The starting design was a 63-residue minibinder with two helices, set against RNA polymerase subunit sigma-24 from Elstera.

Target: MSLPAPLIAAAQAGDAAALADLLTRSQPDIRRYAQRYCARSADIDDAMQDALIAVTRRLGQLRQVGAFTGWLVQIVRRACLRALSPLFGFETIEERDELFYHHPTPEGLRYDLARSLAALQPLDRQILVLRDFEQYRLTEVATTVRLSLPAVKSRLHRARAKVRADLLGLDAPSGPA

Starting binder: METSKEFIRRFFLELLRRVYRNLEAEIRELAAAGGEGTEEMQFLREERADVLAEIREEEEALR

In silico complex, binder last:
Amino acid sequence: MSLPAPLIAAAQAGDAAALADLLTRSQPDIRRYAQRYCARSADIDDAMQDALIAVTRRLGQLRQVGAFTGWLVQIVRRACLRALSPLFGFETIEERDELFYHHPTPEGLRYDLARSLAALQPLDRQILVLRDFEQYRLTEVATTVRLSLPAVKSRLHRARAKVRADLLGLDAPSGPA
Amino acid sequence: METSKEFIRRFFLELLRRVYRNLEAEIRELAAAGGEGTEEMQFLREERADVLAEIREEEEALR
Repeated sequence: MSLPAPLIAAAQAGDAAALADLLTRSQPDIRRYAQRYCARSADIDDAMQDALIAVTRRLGQLRQVGAFTGWLVQIVRRACLRALSPLFGFETIEERDELFYHHPTPEGLRYDLARSLAALQPLDRQILVLRDFEQYRLTEVATTVRLSLPAVKSRLHRARAKVRADLLGLDAPSGPA
Repeated sequence: METSKEFIRRFFLELLRRVYRNLEAEIRELAAAGGEGTEEMQFLREERADVLAEIREEEEALR
């Protein structure tokens, strides 16, 4: 199913709600492509997380919104290849652009968001992605990651707070006080 | 209109609103399955309240 061209264009132009909507609506397609292209089913979740981050970071590089589907497929294929061999993946986020200035442009803001998501501990990122982007039920998240519901809630809250604090320039609460 | 703070708040607000709607559905489904008095129901209702509080905080900051 193709996503609406106006949604893709709005997300590119810096509409934050459009970006969130695009990322969540893309998840069924990202999962379908990962199921097709990843050699191992164990790699699918990691590839989906990598693809989400890559879409967030690189959406501004998509020159024609009509190419979104083919572009997304290539992102997922690269994520699956990275799961097979870390040496075939991206070397660092910083490789793409040495113009790392925290200017409030749509590209800079998406880059910062992608960096913050990538900086989460892998388990915390998986929980955040399953719950907030893939819309899994809390019980399904808990089953998938083999944690109790309270542990999932604690990690999810921490992950959300960490990303928000990183991007807003605030220190995350240094513990309950 | 392009401050980084406004962008981040709008991004999370959209995600949180989706999470809230999913929690509403989860609570309805658990209740229909006879789970009204379970620890799971209590946990979901507390999470719904927490998410709603986060939504209100983001909305207030965007005014």

All structures and binding outcomes here were computed, not measured. Residues numbered above 63 belong to the target, and lower numbers are the binder's unless marked otherwise.

Helix 1 laid F7, I8, F11, F12 and L15 on a largely hydrophobic surface that included L109, L113, F133, V163, L167 and L168, and it also touched the target's N-terminal region. Its E26 and E29 paired with R131 and R137. Helix 2 rested F43 near L138 and L149 and faced K153, R160 and R164 with a row of acids.

The first variant carried E54M, and the predicted verdict was stabilizing for binding. The glutamate had formed a salt bridge with R164, whereas methionine lay against R160, plausibly covering the hydrocarbon stem of that arginine. New salt bridges also appeared from E46 to K153 and from E47 to R131. This became the baseline.

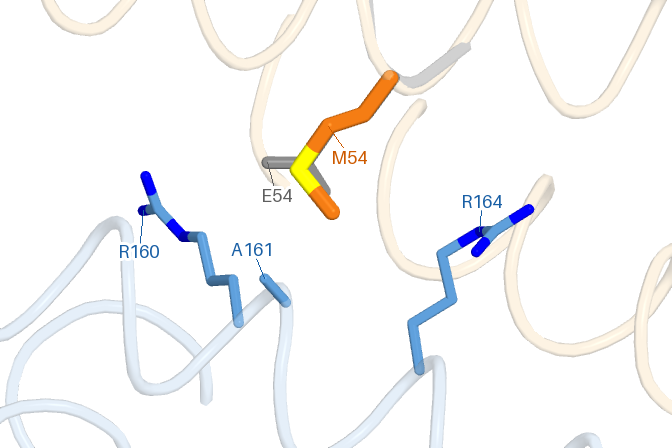
E54M near target R160, A161 and R164, with the old binder laid onto the new pose, the old side chain gray, the new one orange and target residues blue. Throughout, dashed lines are the polar contacts of just the one model drawn; a bond that most other predictions lack is treated as absent in the text.

The I8M and L23F variant was predicted to bind the target far worse. I8 had leaned on L167 and L23 had only grazed R131, but the edited binder could not be placed reliably. That left no contacts to show which edit was responsible, and both were dropped.

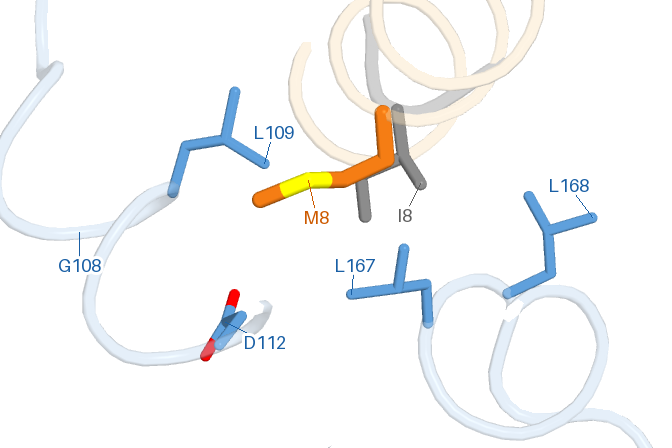
I8M laid onto the earlier pose, near target L109, L167 and L168.

Against the target, the E39I variant performed on par with the baseline in the predictions. Glutamate had rested on L149, while isoleucine hardly reached it and the pose shifted. The added hydrophobicity apparently found little to cover, and the edit was not kept.

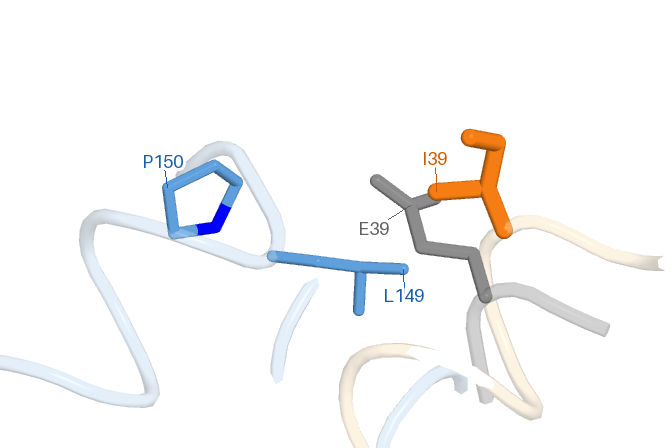
E39I beside target L149 and P150.

Under E47P, predicted affinity went down sharply. E47 had bridged both R131 and R160, and no dependable pose remained without it. Proline removes the charge and also disrupts a helix backbone, so either effect could have been responsible. E47 stayed.

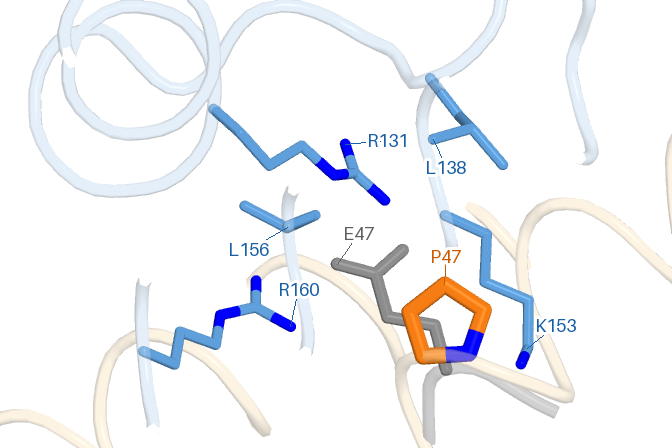
E47P laid onto the earlier pose, near target R131, K153 and R160.

With L23I and F43T in place, the modelled binder outperformed the baseline. Position 23 still only brushed R131. The smaller threonine kept phenylalanine's contacts with L149 and K153 and added L138, while P150 passed to E39. An unfavorable approach of E47 to D132 disappeared, as did the E46 salt bridge. Helix 2 may have seated more comfortably, though neither edit was tested alone. Both were carried forward.

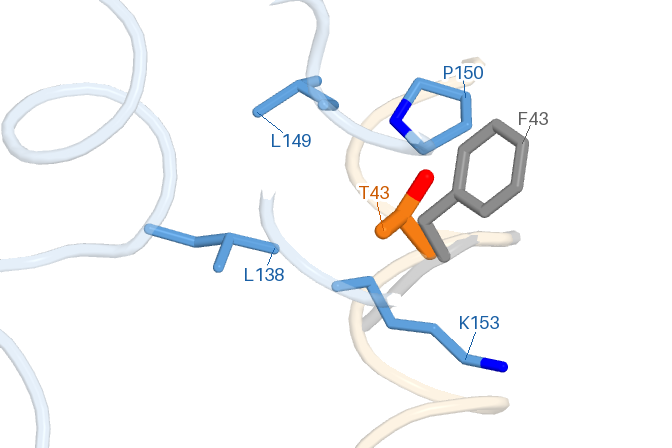
F43T among target L138, L149, P150 and K153, with the old binder laid onto the new pose.

By prediction, L15V left the binder holding the target about as tightly. Valine touched F133 just as leucine had, and F11 gained a contact there too. The shorter side chain seemed adequate but offered no advantage, so L15 remained.

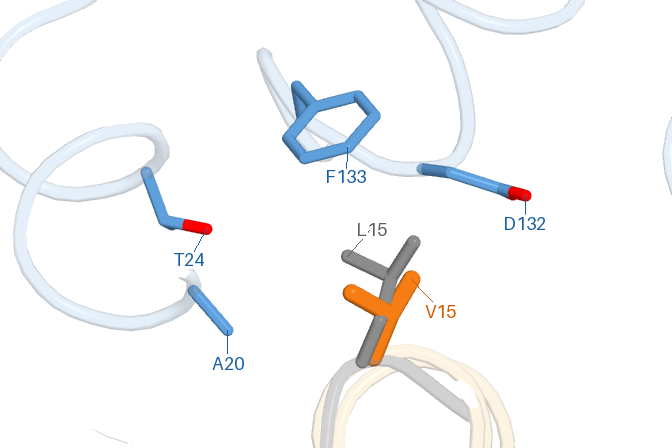
L15V with target A20, T24, D132 and F133.

For E29R, the computed verdict was neutral for binding. The salt bridge to R137 vanished and arginine found no lasting partner, suggesting that this pair contributed little. The edit was set aside.

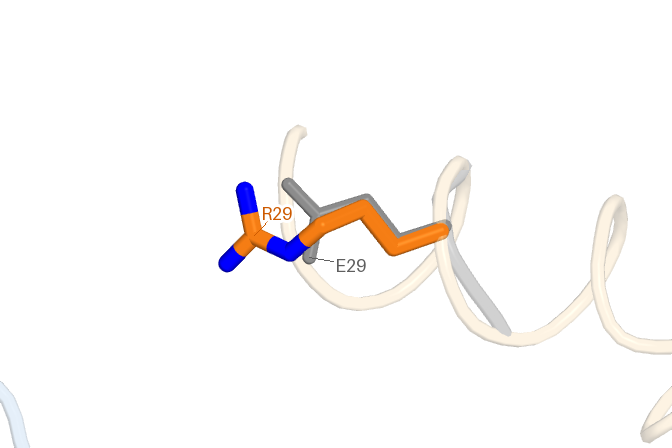
E29R with the old binder laid onto the new pose and no target residue close enough to draw.

The E46R and E58R variant was expected to bind far worse. E46 had touched K153 and E58 had paired with R164, and the variant had no trustworthy placement. Two new positive charges facing basic residues probably caused repulsion. Neither was kept.

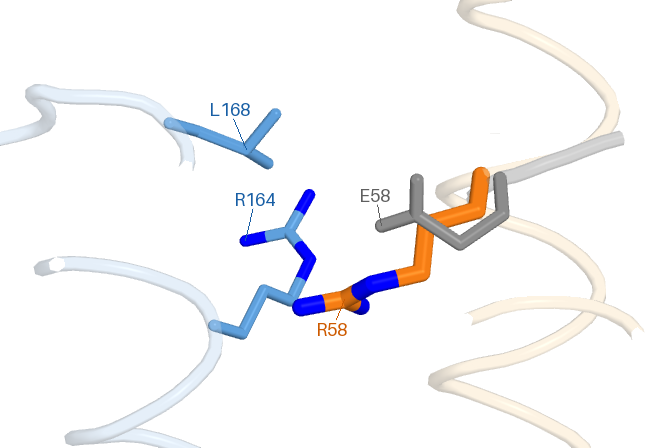
E58R laid onto the earlier pose, beside target R164 and L168.

The F11W and F12W variant performed better than the baseline in the predictions. F11 had contacted target A16, L19, A20, L23 and L113. W11 kept L113, reached L109 and F133, and engaged a target loop, lying against H103 and T105 and hydrogen bonding to H103 and the P104 backbone. W12 extended its position's contact from R164 alone to R160 and V163 as well.

F7 and E14 also picked up loop contacts, while R18 lost its salt bridge to target D21. Tryptophan offers a broader ring and a hydrogen bond donor that phenylalanine lacks, which may explain the gain, although the credit belongs to the pair. Both edits joined the baseline.

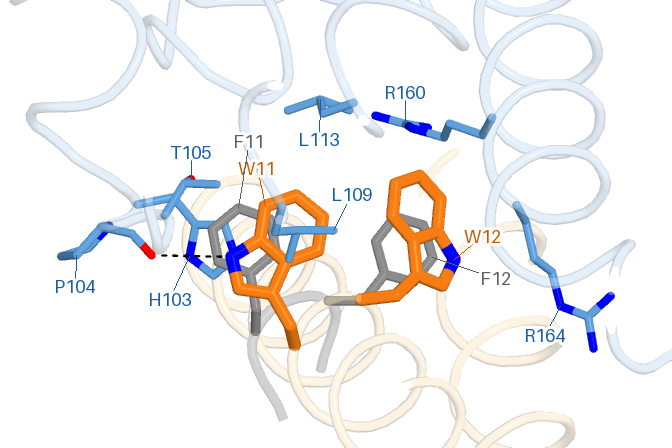
F11W and F12W with target H103, P104, T105, L109, L113, R160 and R164.

Under E26Q and E58K, computed affinity fell steeply. E26 had paired with R131, touched R137 and hydrogen bonded to the L138 backbone, while E58 had paired with R164. No reliable pose survived. Neutralizing one acid and reversing another likely weakened two separate anchors, and the baseline stood.

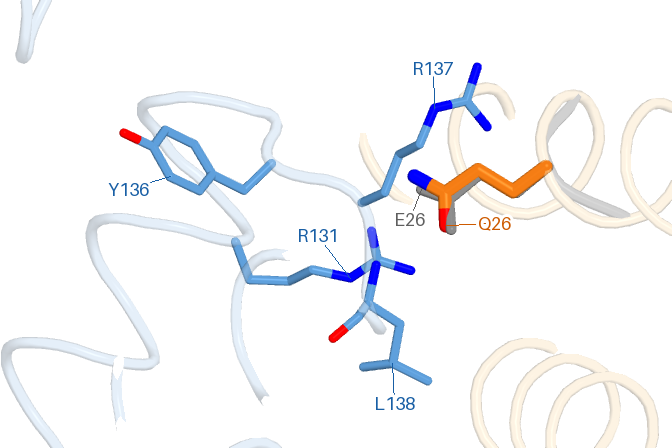
E26Q laid onto the earlier pose, near target R131, Y136, R137 and L138.

With L44A and E58H in place, the modelled binder underperformed the baseline. Alanine lost leucine's contact with L138, and histidine settled on L168 in place of the R164 salt bridge. Either loss could have mattered, and both edits were discarded.

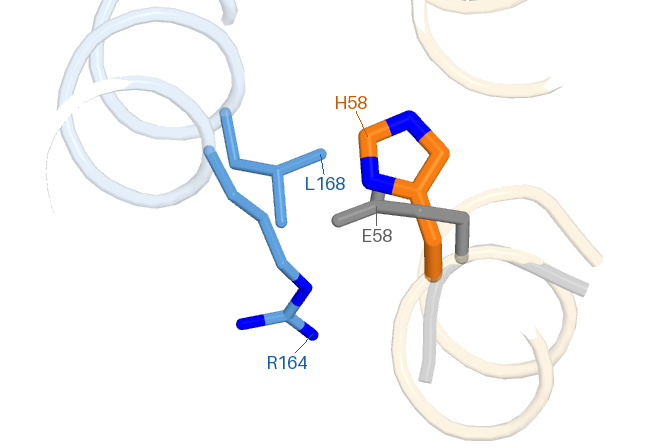
E58H near target R164 and L168, with the old binder laid onto the new pose.

L15F and V51E were predicted to leave the binder attached less tightly. V51 had scarcely met R160, and E51 formed a salt bridge with it. However, F15 exchanged H103 for D132 while keeping F133, and W11 and E14 also stopped packing against H103. The looser hold on the loop may have outweighed the new charge pair, and neither edit was retained.

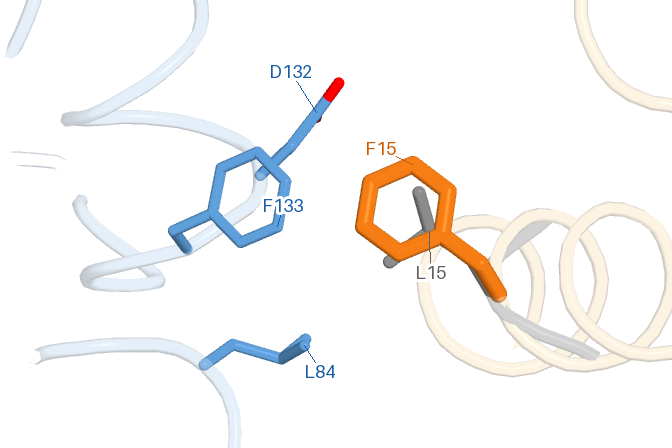
L15F near target L84, D132 and F133, with the old binder laid onto the new pose.

For W12R with D50L, the predicted verdict was strongly destabilizing. W12 had covered R160, V163 and R164, and D50 had paired with K153 and touched H157. The variant gave no credible pose, plausibly because it put an arginine among arginines while removing an acid. It was dropped.

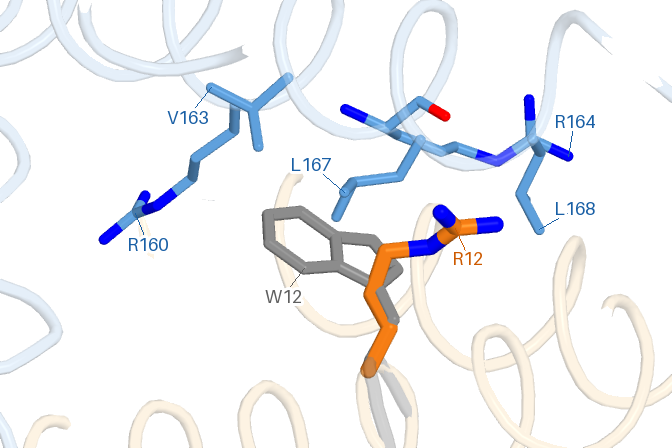
W12R laid onto the earlier pose, near target R160, V163 and R164.

The F7V variant was expected to bind about equally well. Valine gave up the P106 contact without finding another, while W11 gained a hydrogen bond to T105. The ring at position 7 appeared dispensable, but the baseline kept it.

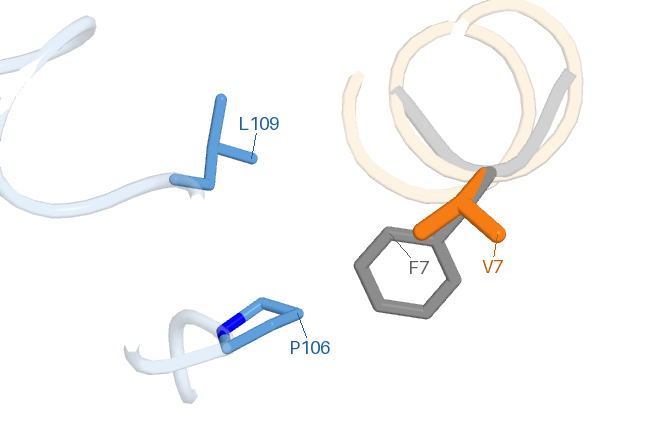
F7V beside target P106 and L109.

In the predictions, the K5Y and L15I variant performed worse than the baseline. Tyrosine rested on L168, which lysine had only skimmed. Isoleucine held F133 but lost H103, and the packing of W11 and E14 on H103 and of F7 on P106 went too. Reduced loop contact was again a plausible cause, and neither edit was adopted.

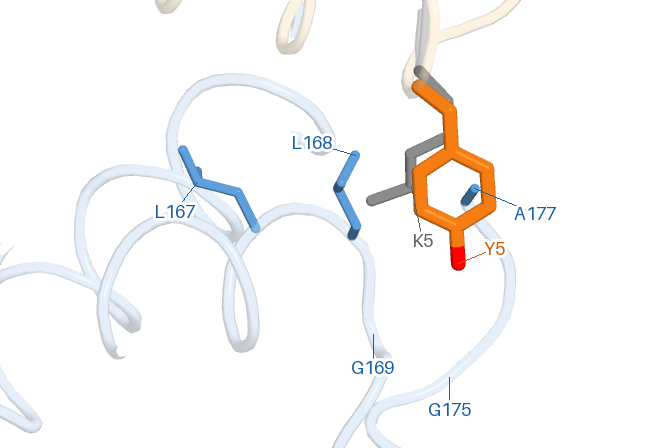
K5Y near target L167 and L168, with the old binder laid onto the new pose.

Under L15N and E58W, predicted affinity went down. Asparagine only grazed D132 and F133, where leucine had packed against H103 and F133. Tryptophan spread over R164, L167 and L168 but could not keep the salt bridge, and the pose shifted. The added surface apparently did not repay those losses, so the baseline was unchanged.

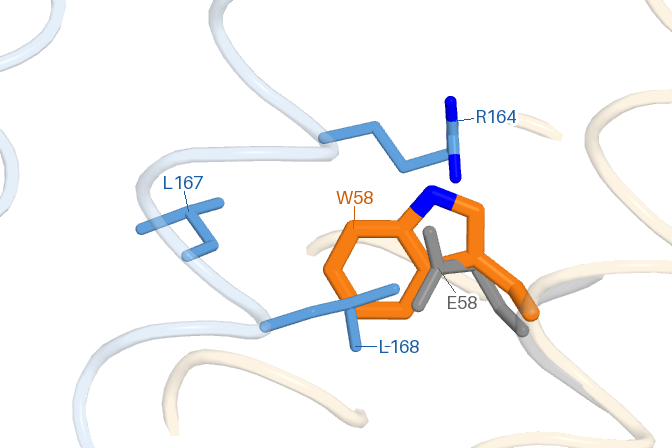
E58W near target R164, L167 and L168, with the old binder laid onto the new pose.

With R18V and E47K in place, the modelled binder fell far below the baseline. R18 had hydrogen bonded to H103 and the H102 backbone, and E47 had bridged R131 and R160. No convincing pose emerged. Valine's side chain cannot make those hydrogen bonds, and lysine was probably repelled by the arginines. Both edits were rejected.

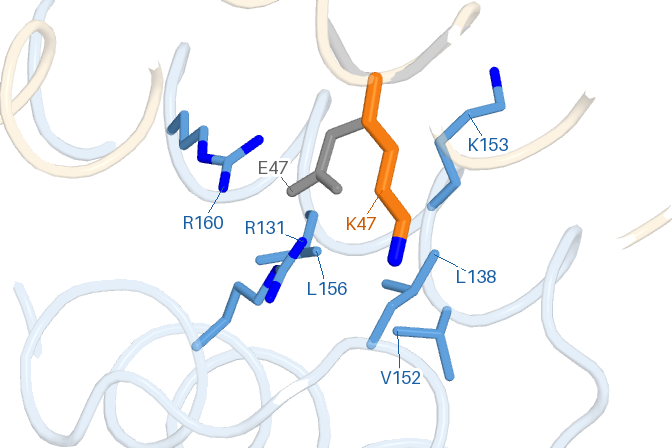
E47K laid onto the earlier pose, near target R131, K153 and R160.

The best design overall combined F11W, F12W, L23I, F43T and E54M. It had a confidently modelled interface and was predicted to bind far better than the start.

Final binder: METSKEFIRRWWLELLRRVYRNIEAEIRELAAAGGEGTEEMQTLREERADVLAMIREEEEALR

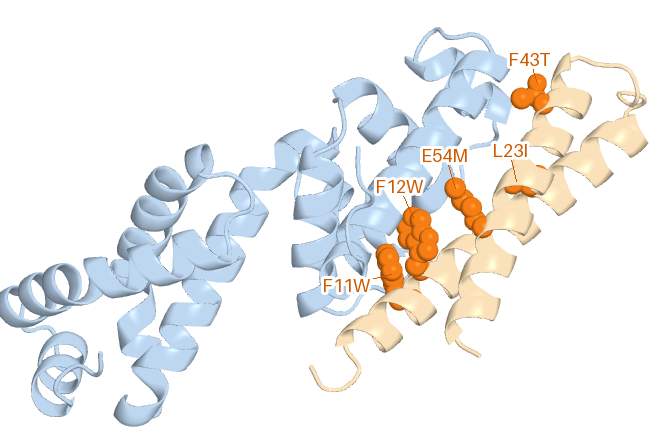
The final complex, with the target pale blue, the binder pale orange and side chains that differ from the start as orange spheres.

For this target, the predictions favor tryptophans at 11 and 12 together, one reaching the loop around H103 and the hydrophobic surface beside it, the other covering R160, V163 and R164. L15 and R18 support the loop contact. Valine was tolerated at 15 before the tryptophans arrived, but every later replacement, each paired with another edit, lost H103 and fared worse. On helix 2, the predictions favor methionine at 54 against R160, and a small threonine at 43 in combination with I23.

They also favor keeping acids at 26, 47, 50 and 58 opposite R131, K153, R160 and R164, although most of that evidence came from paired edits. Positions 7, 29 and 39 each accepted a substitution with little effect. The things to avoid are proline within helix 2, positive charge facing that basic patch, and new contacts bought at the expense of the H103 loop.